Side-chain choices in a minibinder for a Roadblock/LAMTOR2 domain

The target is a bacterial Roadblock/LAMTOR2 domain-containing protein.

Target sequence: MLQAITKILNNLRSVDGVQACVVVDRDGLLIAKEESTEMNNAEELASLFARAIHSFERSTKTGLKGENIQQLIIERQGDEKLIMSVSSLFILAVMARSNINLGLLRIEMKETIRLLTPLLES

Starting binder sequence: NPISFDDLLAAVLEQGDADADNVEEIKRAVRAVARRHGVKTTVIVDFPGADPPAEDGPNKIRIDADP

Predicted complex (target, then binder):
């Protein structure tokens, strides 16, 4: 199971411009990561990602009716982008260079979620 | 001194975790972060809601904050 998750994440990590991929459960626990450069604070970031998603869901009220945020993108001028795609089971987070092809990345993240879902349901 | 994602997320969480059931509080927090760090910041939130979200539809919130 972890080996399959790691292979799927490594495929996503290989997308041009991706620097790290993290899978987090909805409670903020790190499930898996793949990175191009070592990430020393992955567990702390996992907690932060989950709390950020929860905060935005509360604030928009649509999440409080059983629907999750589909995606949260944070970008800063000339800096990395953080892209989080959300399912009811987990959060897939990608840290990417500012010049990444976001359209392609979104397609790859959708496929990654589709592949991960049956592995994390069991 | 570029800010880290840790600082940005922490600032958003501090503003959004308070009694924030209101998008206006989140918008204020993002603007405060952009001003504090002198960096134009954009936050985009997509909701699937119904069928696939329209590119410009009501299932998308975009917050652009200038320093």
């Amino acid at each position: 199971m972890l080996q399959a998750i790691t292979k799927i994440l490594n495929n996503l990590r290989s997308v041009d411009g991706v620097q790290a991929c993290v899978v987090v459960d909805r409670d903020g626990l790190l499930i898996a990561k793949e990175e191009s450069t070592e990430m020393n604070n992955a567990e702390e970031l996992a907690s932060l990602f989950a709390r950020a998603i929860h905060s935005f869901e509360r604030s928009t009220k649509t999440g409080l009716k059983g629907e999750n945020i589909q995606q949260l993108i944070i970008e800063r001028q000339g800096d990395e982008k953080l892209i989080m795609s959300v399912s009811s089971l987990f959060i897939l987070a990608v840290m990417a260079r500012s010049n990444i092809n976001l359209g392609l990345l979104r397609i790859e993240m959708k496929e990654t979620i589709r592949l991960l879902t049956p592995l994390l349901e069991s | 001194n570029p800010i880290s994602f840790d600082d940005l997320l922490a600032a958003v969480l501090e503003q959004g975790d308070a009694d924030a059931d209101n998008v206006e509080e989140i918008k204020r927090a993002v603007r405060a972060v952009a001003r504090r760090h002198g960096v134009k910041t954009t936050v985009i939130v997509d909701f699937p809601g119904a069928d696939p979200p329209a590119e410009d539809g009501p299932n998308k919130i975009r917050i652009d904050a200038d320093p």

Nothing here is measured: every structure and every effect on binding comes from computational prediction.

Binder residue D6, in the first helix, hydrogen bonds to target N41. What does the replacement D6P do to the starting design?

Prediction: The calculation favors it, and this variant becomes the current lead. The hydrogen bond gives way to packing between P6 and target L45, while nearby binder F5 gains contact with target E75 and R76. Proline is often comfortable near the start of a helix, and its nonpolar ring probably suits the leucine opposite.

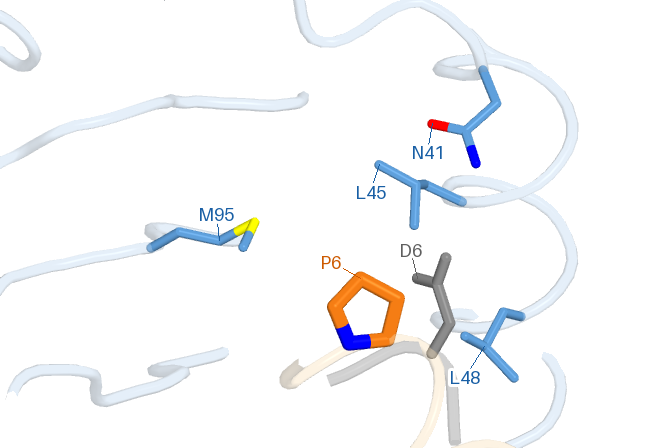
D6P beside target N41, L45, L48 and M95, with the old side chain gray, the new one orange and target residues blue. Dashes in these pictures mark polar contacts in a single prediction; the description keeps to bonds found in a majority of the models.

In a binder loop, K40 rests against target Q77, and their backbones share a hydrogen bond. How does K40H compare with the current lead?

Prediction: The two come out about even, so K40 stays. Histidine keeps both interactions with Q77, plausibly because a bond between backbones asks little of the side chain.

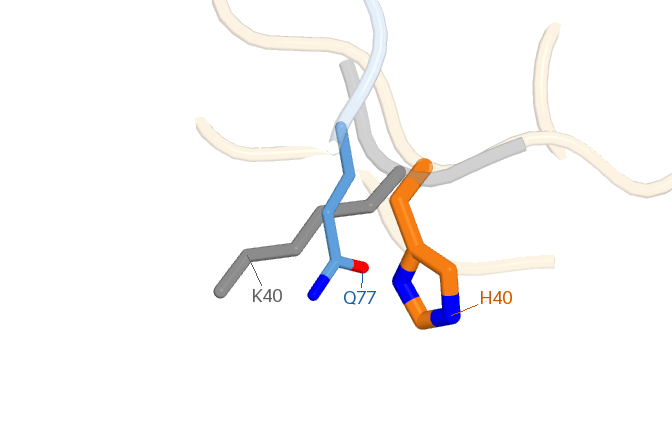
K40H next to target Q77.

G16, in the binder's first helix, has no steady contact with the target. What follows from G16I?

Prediction: This variant is expected to be a much stronger binder and becomes the current lead. I16 and binder L13 both gain packing against target F56, while binder D17 forms a hydrogen bond to target S55 and a salt bridge to R58. Isoleucine likely covers aromatic surface that glycine cannot reach, and removing a flexible glycine may also steady the helix.

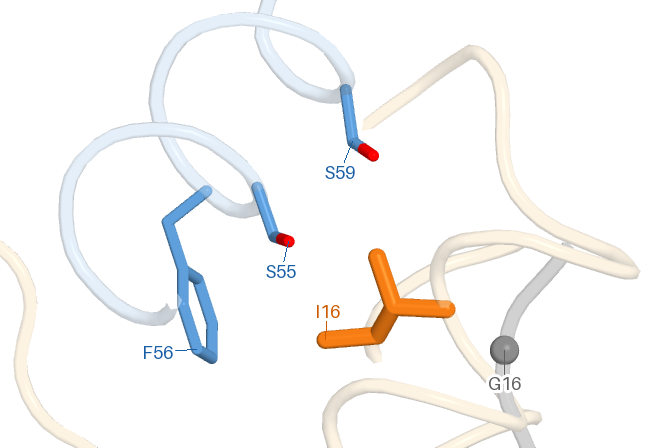
G16I with target S55, F56 and S59.

On the binder's first strand, V45 lies against target F56 and I69. Does the longer side chain of V45L make a difference?

Prediction: The calculation has no real preference, and V45 is retained. Leucine still touches target F56 but trades I69 for L72, suggesting that one hydrophobic contact stands in for another.

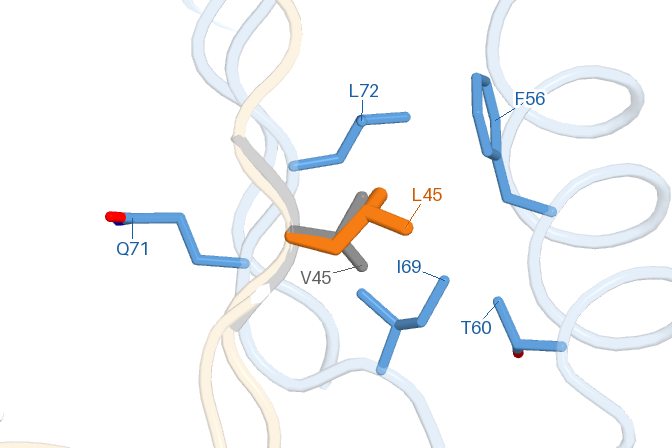
V45L among target F56, I69 and L72.

Binder loop residue P48 leans on target Q70. What is the effect of P48Q?

Prediction: Expected binding is about the same, so the current lead keeps P48. Glutamine lies against target N68 instead, with a hydrogen bond between their backbones. That bond may only make up for the lost Q70 contact and the lost rigidity of proline.

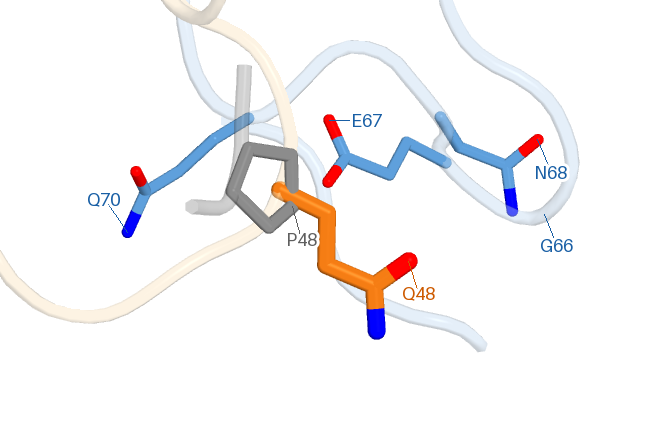
P48Q near target G66, E67, N68 and Q70.

L8, in the binder's first helix, sits against target R76. How does L8E, which puts an acid beside that arginine, fare?

Prediction: It is strongly disfavored by the calculation and is dropped. The binder can no longer be placed reliably, so its new contacts are unknown. Leucine may be covering the nonpolar stem of the arginine and supporting the binder's own fold, jobs that an opposite charge does not do.

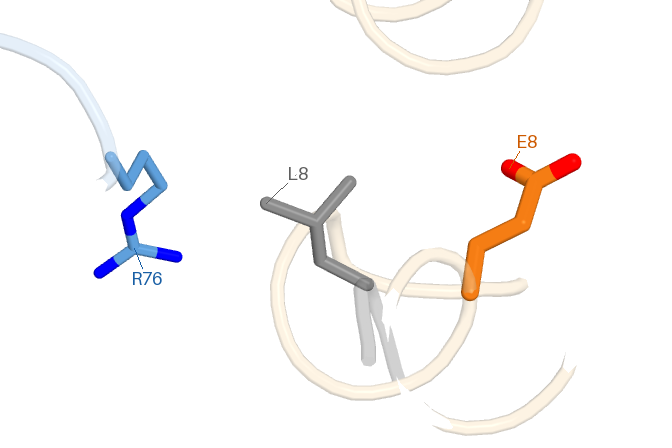
L8E overlaid on the earlier design's pose, beside target R76.

Binder V45 contacts target F56 and I69 from the first strand. What happens with V45N, similar in size but polar?

Prediction: A far weaker binder is expected, and valine stays. No dependable bound arrangement emerges. Since leucine is tolerated here, the likely problem is burying an amide among hydrophobic side chains that offer it no hydrogen bond partners.

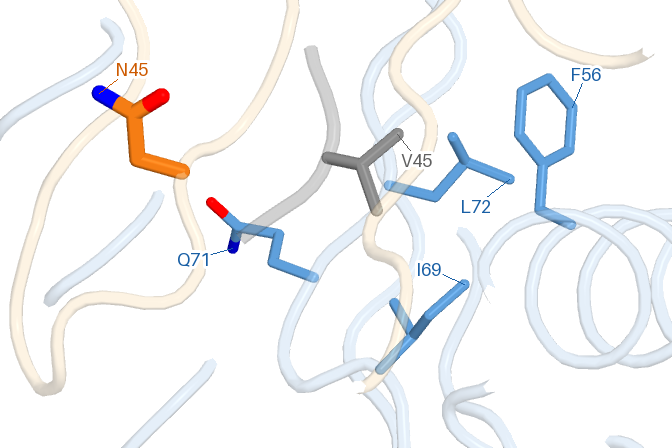
V45N superimposed on the earlier design's pose, with target F56, I69, Q71 and L72.

Binder K40 meets target Q77 through packing and a backbone hydrogen bond. How does this loop respond to K40P?

Prediction: The replacement is neither favored nor disfavored, and it is not carried forward. Both interactions with Q77 persist. Proline has no backbone NH to donate, so this position probably bonds through its carbonyl, which lysine, histidine and proline all supply.

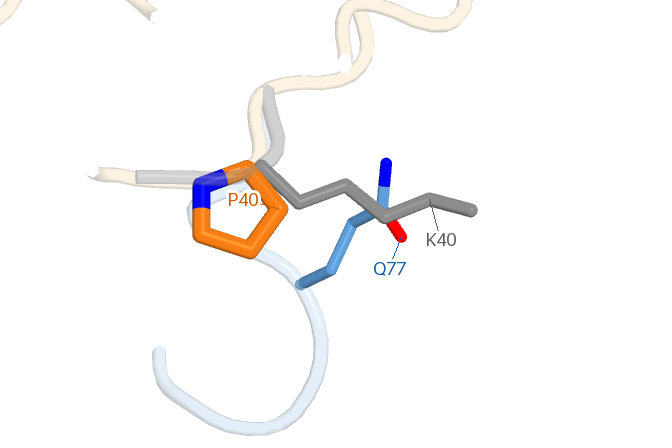
K40P alongside target Q77.

From the binder's first helix, L9 reaches target L48, F49 and I74. What does L9K do?

Prediction: The calculation heavily disfavors it, leaving L9 in place. The modelled complex is too uncertain to read contacts from. Although lysine has a long hydrocarbon stem, its charged tip is probably costly to bury in this nonpolar patch.

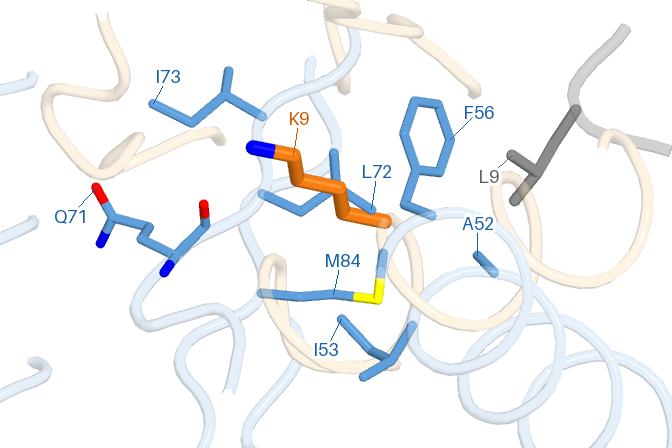
L9K laid onto the earlier design's pose, with target residues including A52, I53, F56 and L72.

I26, in the binder's second helix, touches target F56, S59 and T60. Does moving its branch point with I26L matter?

Prediction: The variant is expected to be a stronger binder and takes over as the current lead. L26 keeps F56 and S59, while target T60 now meets binder V23, and binder I16 gains target S55. Size and chemistry hardly change, so the benefit may come from a shape that lets neighboring residues settle.

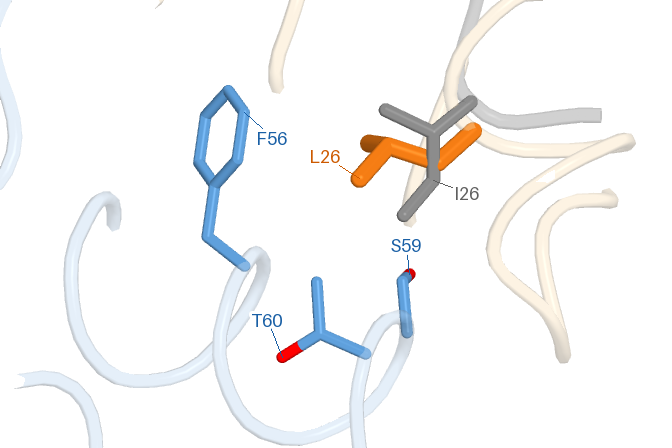
I26L facing target F56, S59 and T60.

F5, in the binder's first helix, nestles among target I74, R76, L82 and M95. What comes of exchanging its ring for a branched chain in F5I?

Prediction: Little changes in the expected binding, and F5 is kept. Isoleucine holds target R76 and L82 and touches E75 and E80. Binder P6 picks up target M95, and binder L8 and L9 reach target I74, so the neighbors appear to compensate for the smaller side chain.

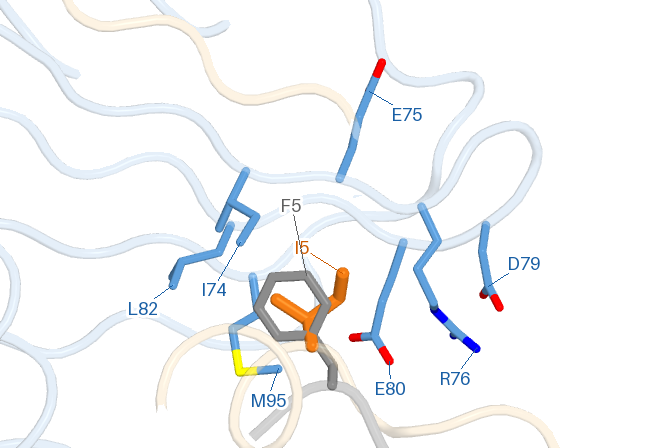
F5I amid target I74, R76, E80, L82 and M95.

Binder loop residue D21 forms a salt bridge with target R58. Where does D21Y leave the design?

Prediction: It is roughly level with the current lead, which keeps D21. Tyrosine lies against R58 and makes a backbone hydrogen bond with target T62. Aromatic rings can pair well with arginine, and these contacts may offset the lost salt bridge.

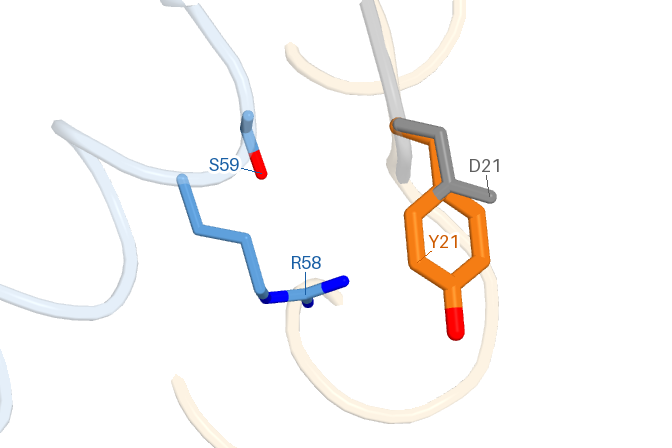
D21Y by target R58 and S59.

A54 lies in a binder loop with no lasting target contact. What does the larger side chain of A54L bring?

Prediction: The calculation treats the two about equally, so alanine remains. Leucine only grazes target R106, probably burying too little surface to matter.

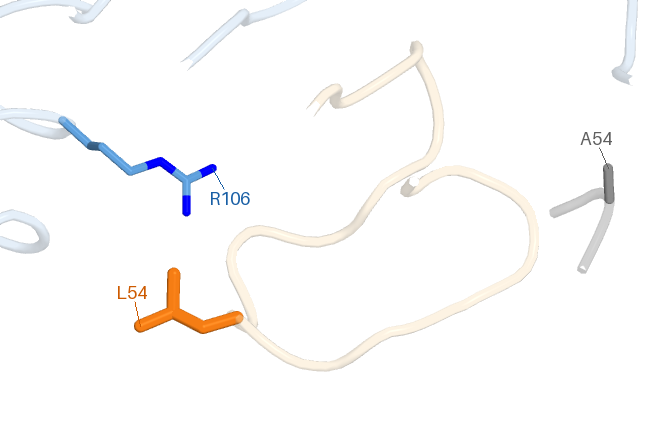
A54L near target R106, with the old binder laid onto the new pose.

Binder F5 contacts target I74, R76, L82 and M95, with the acidic target E80 close by. How does F5R turn out?

Prediction: This variant is expected to be a much weaker binder and is set aside. Arginine forms a salt bridge with E80 but gives up the contacts that phenylalanine makes. Given that isoleucine is tolerated, the site seems to need hydrophobic packing, for which a charge pair is a poor substitute.

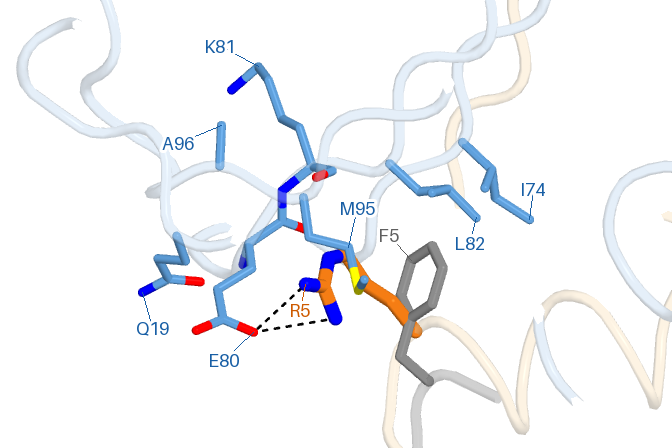
F5R with target I74, E80, L82 and M95.

A10, in the binder's first helix, just brushes target L48. What results from A10L?

Prediction: No clear change in binding is expected, and A10 stays. Both L10 and binder L13 now pack against target L48. The contacts alone do not explain why this added packing brings no benefit.

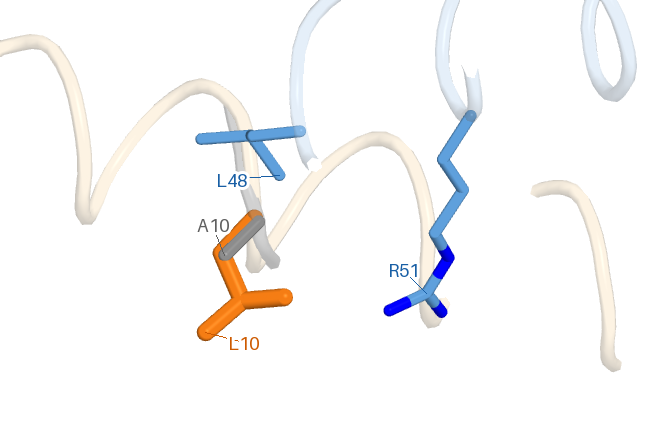
A10L opposite target L48 and R51.

P53, in a binder loop, makes no consistent contact with the target. What does P53D change?

Prediction: It is favored by the calculation and joins the current lead. D53 only skims target R106, but binder P52 gains a backbone hydrogen bond to that arginine, while binder D46 loses its salt bridge to it. A more flexible, more negative loop may accommodate R106 better, though these mixed changes do not settle the cause.

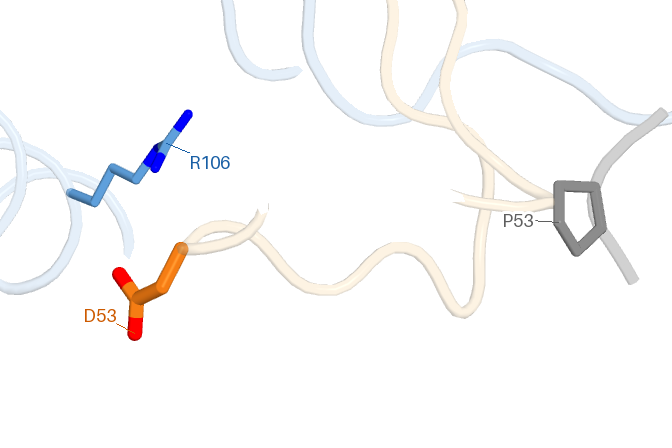
P53D near target R106, with the old binder superimposed on the new pose.

L13, in the binder's first helix, spans target R51, A52 and F56. How does shortening it with L13V play out?

Prediction: Expected binding is essentially unchanged, so L13 is retained. Valine keeps R51 and A52 but no longer reaches F56, and binder A10 gains packing with target L48. Other binder residues also cover F56, which may soften the loss.

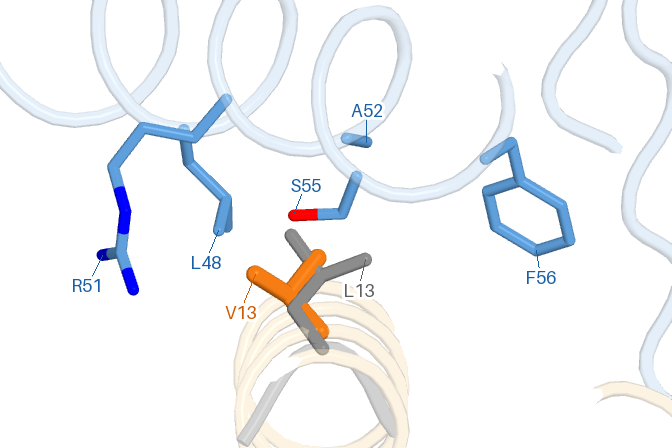
L13V beside target L48, R51, A52, S55 and F56.

The best design overall carries D6P, G16I, I26L and P53D, and it is expected to be a much stronger binder than the starting design.

Final binder sequence: NPISFPDLLAAVLEQIDADADNVEELKRAVRAVARRHGVKTTVIVDFPGADPDAEDGPNKIRIDADP

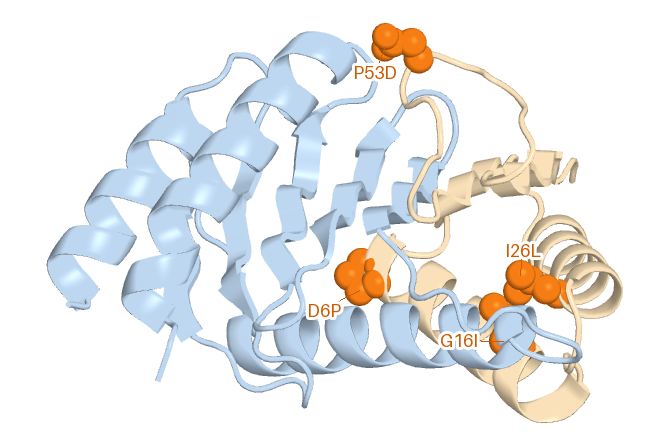
The final complex, with the target pale blue, the binder pale orange and side chains that differ from the start as orange spheres.

For this target, the predictions favor a broad hydrophobic face beside a paired strand. In the binder's first helix, F5 covers target I74, L82 and M95, L8 lies along target R76, and L9 meets target L48 and F49. Target F56 is surrounded by binder V12, L13, I16, L26 and V43, and the largest predicted gain comes from placing isoleucine at position 16. Proline is preferred over aspartate at binder position 6, and leucine over isoleucine at 26.

The modelled strand pairing joins the backbones of binder T42, I44 and D46 to target E75, I73, Q71 and Q70, with valine or leucine suiting binder position 45. Acidic side chains fit around this core: binder D17 and D21 pair with target R58, although tyrosine does about as well at 21, and aspartate is favored at binder position 53 near target R106. Binder position 40 accepts quite different side chains, and extra bulk at 10 or 54 brings no clear predicted benefit.

What the predictions disfavor is charge or polarity within the hydrophobic face, at binder positions 5, 8, 9 and 45. They favor keeping these side chains nonpolar, even where a charged target residue nearby seems to invite a salt bridge.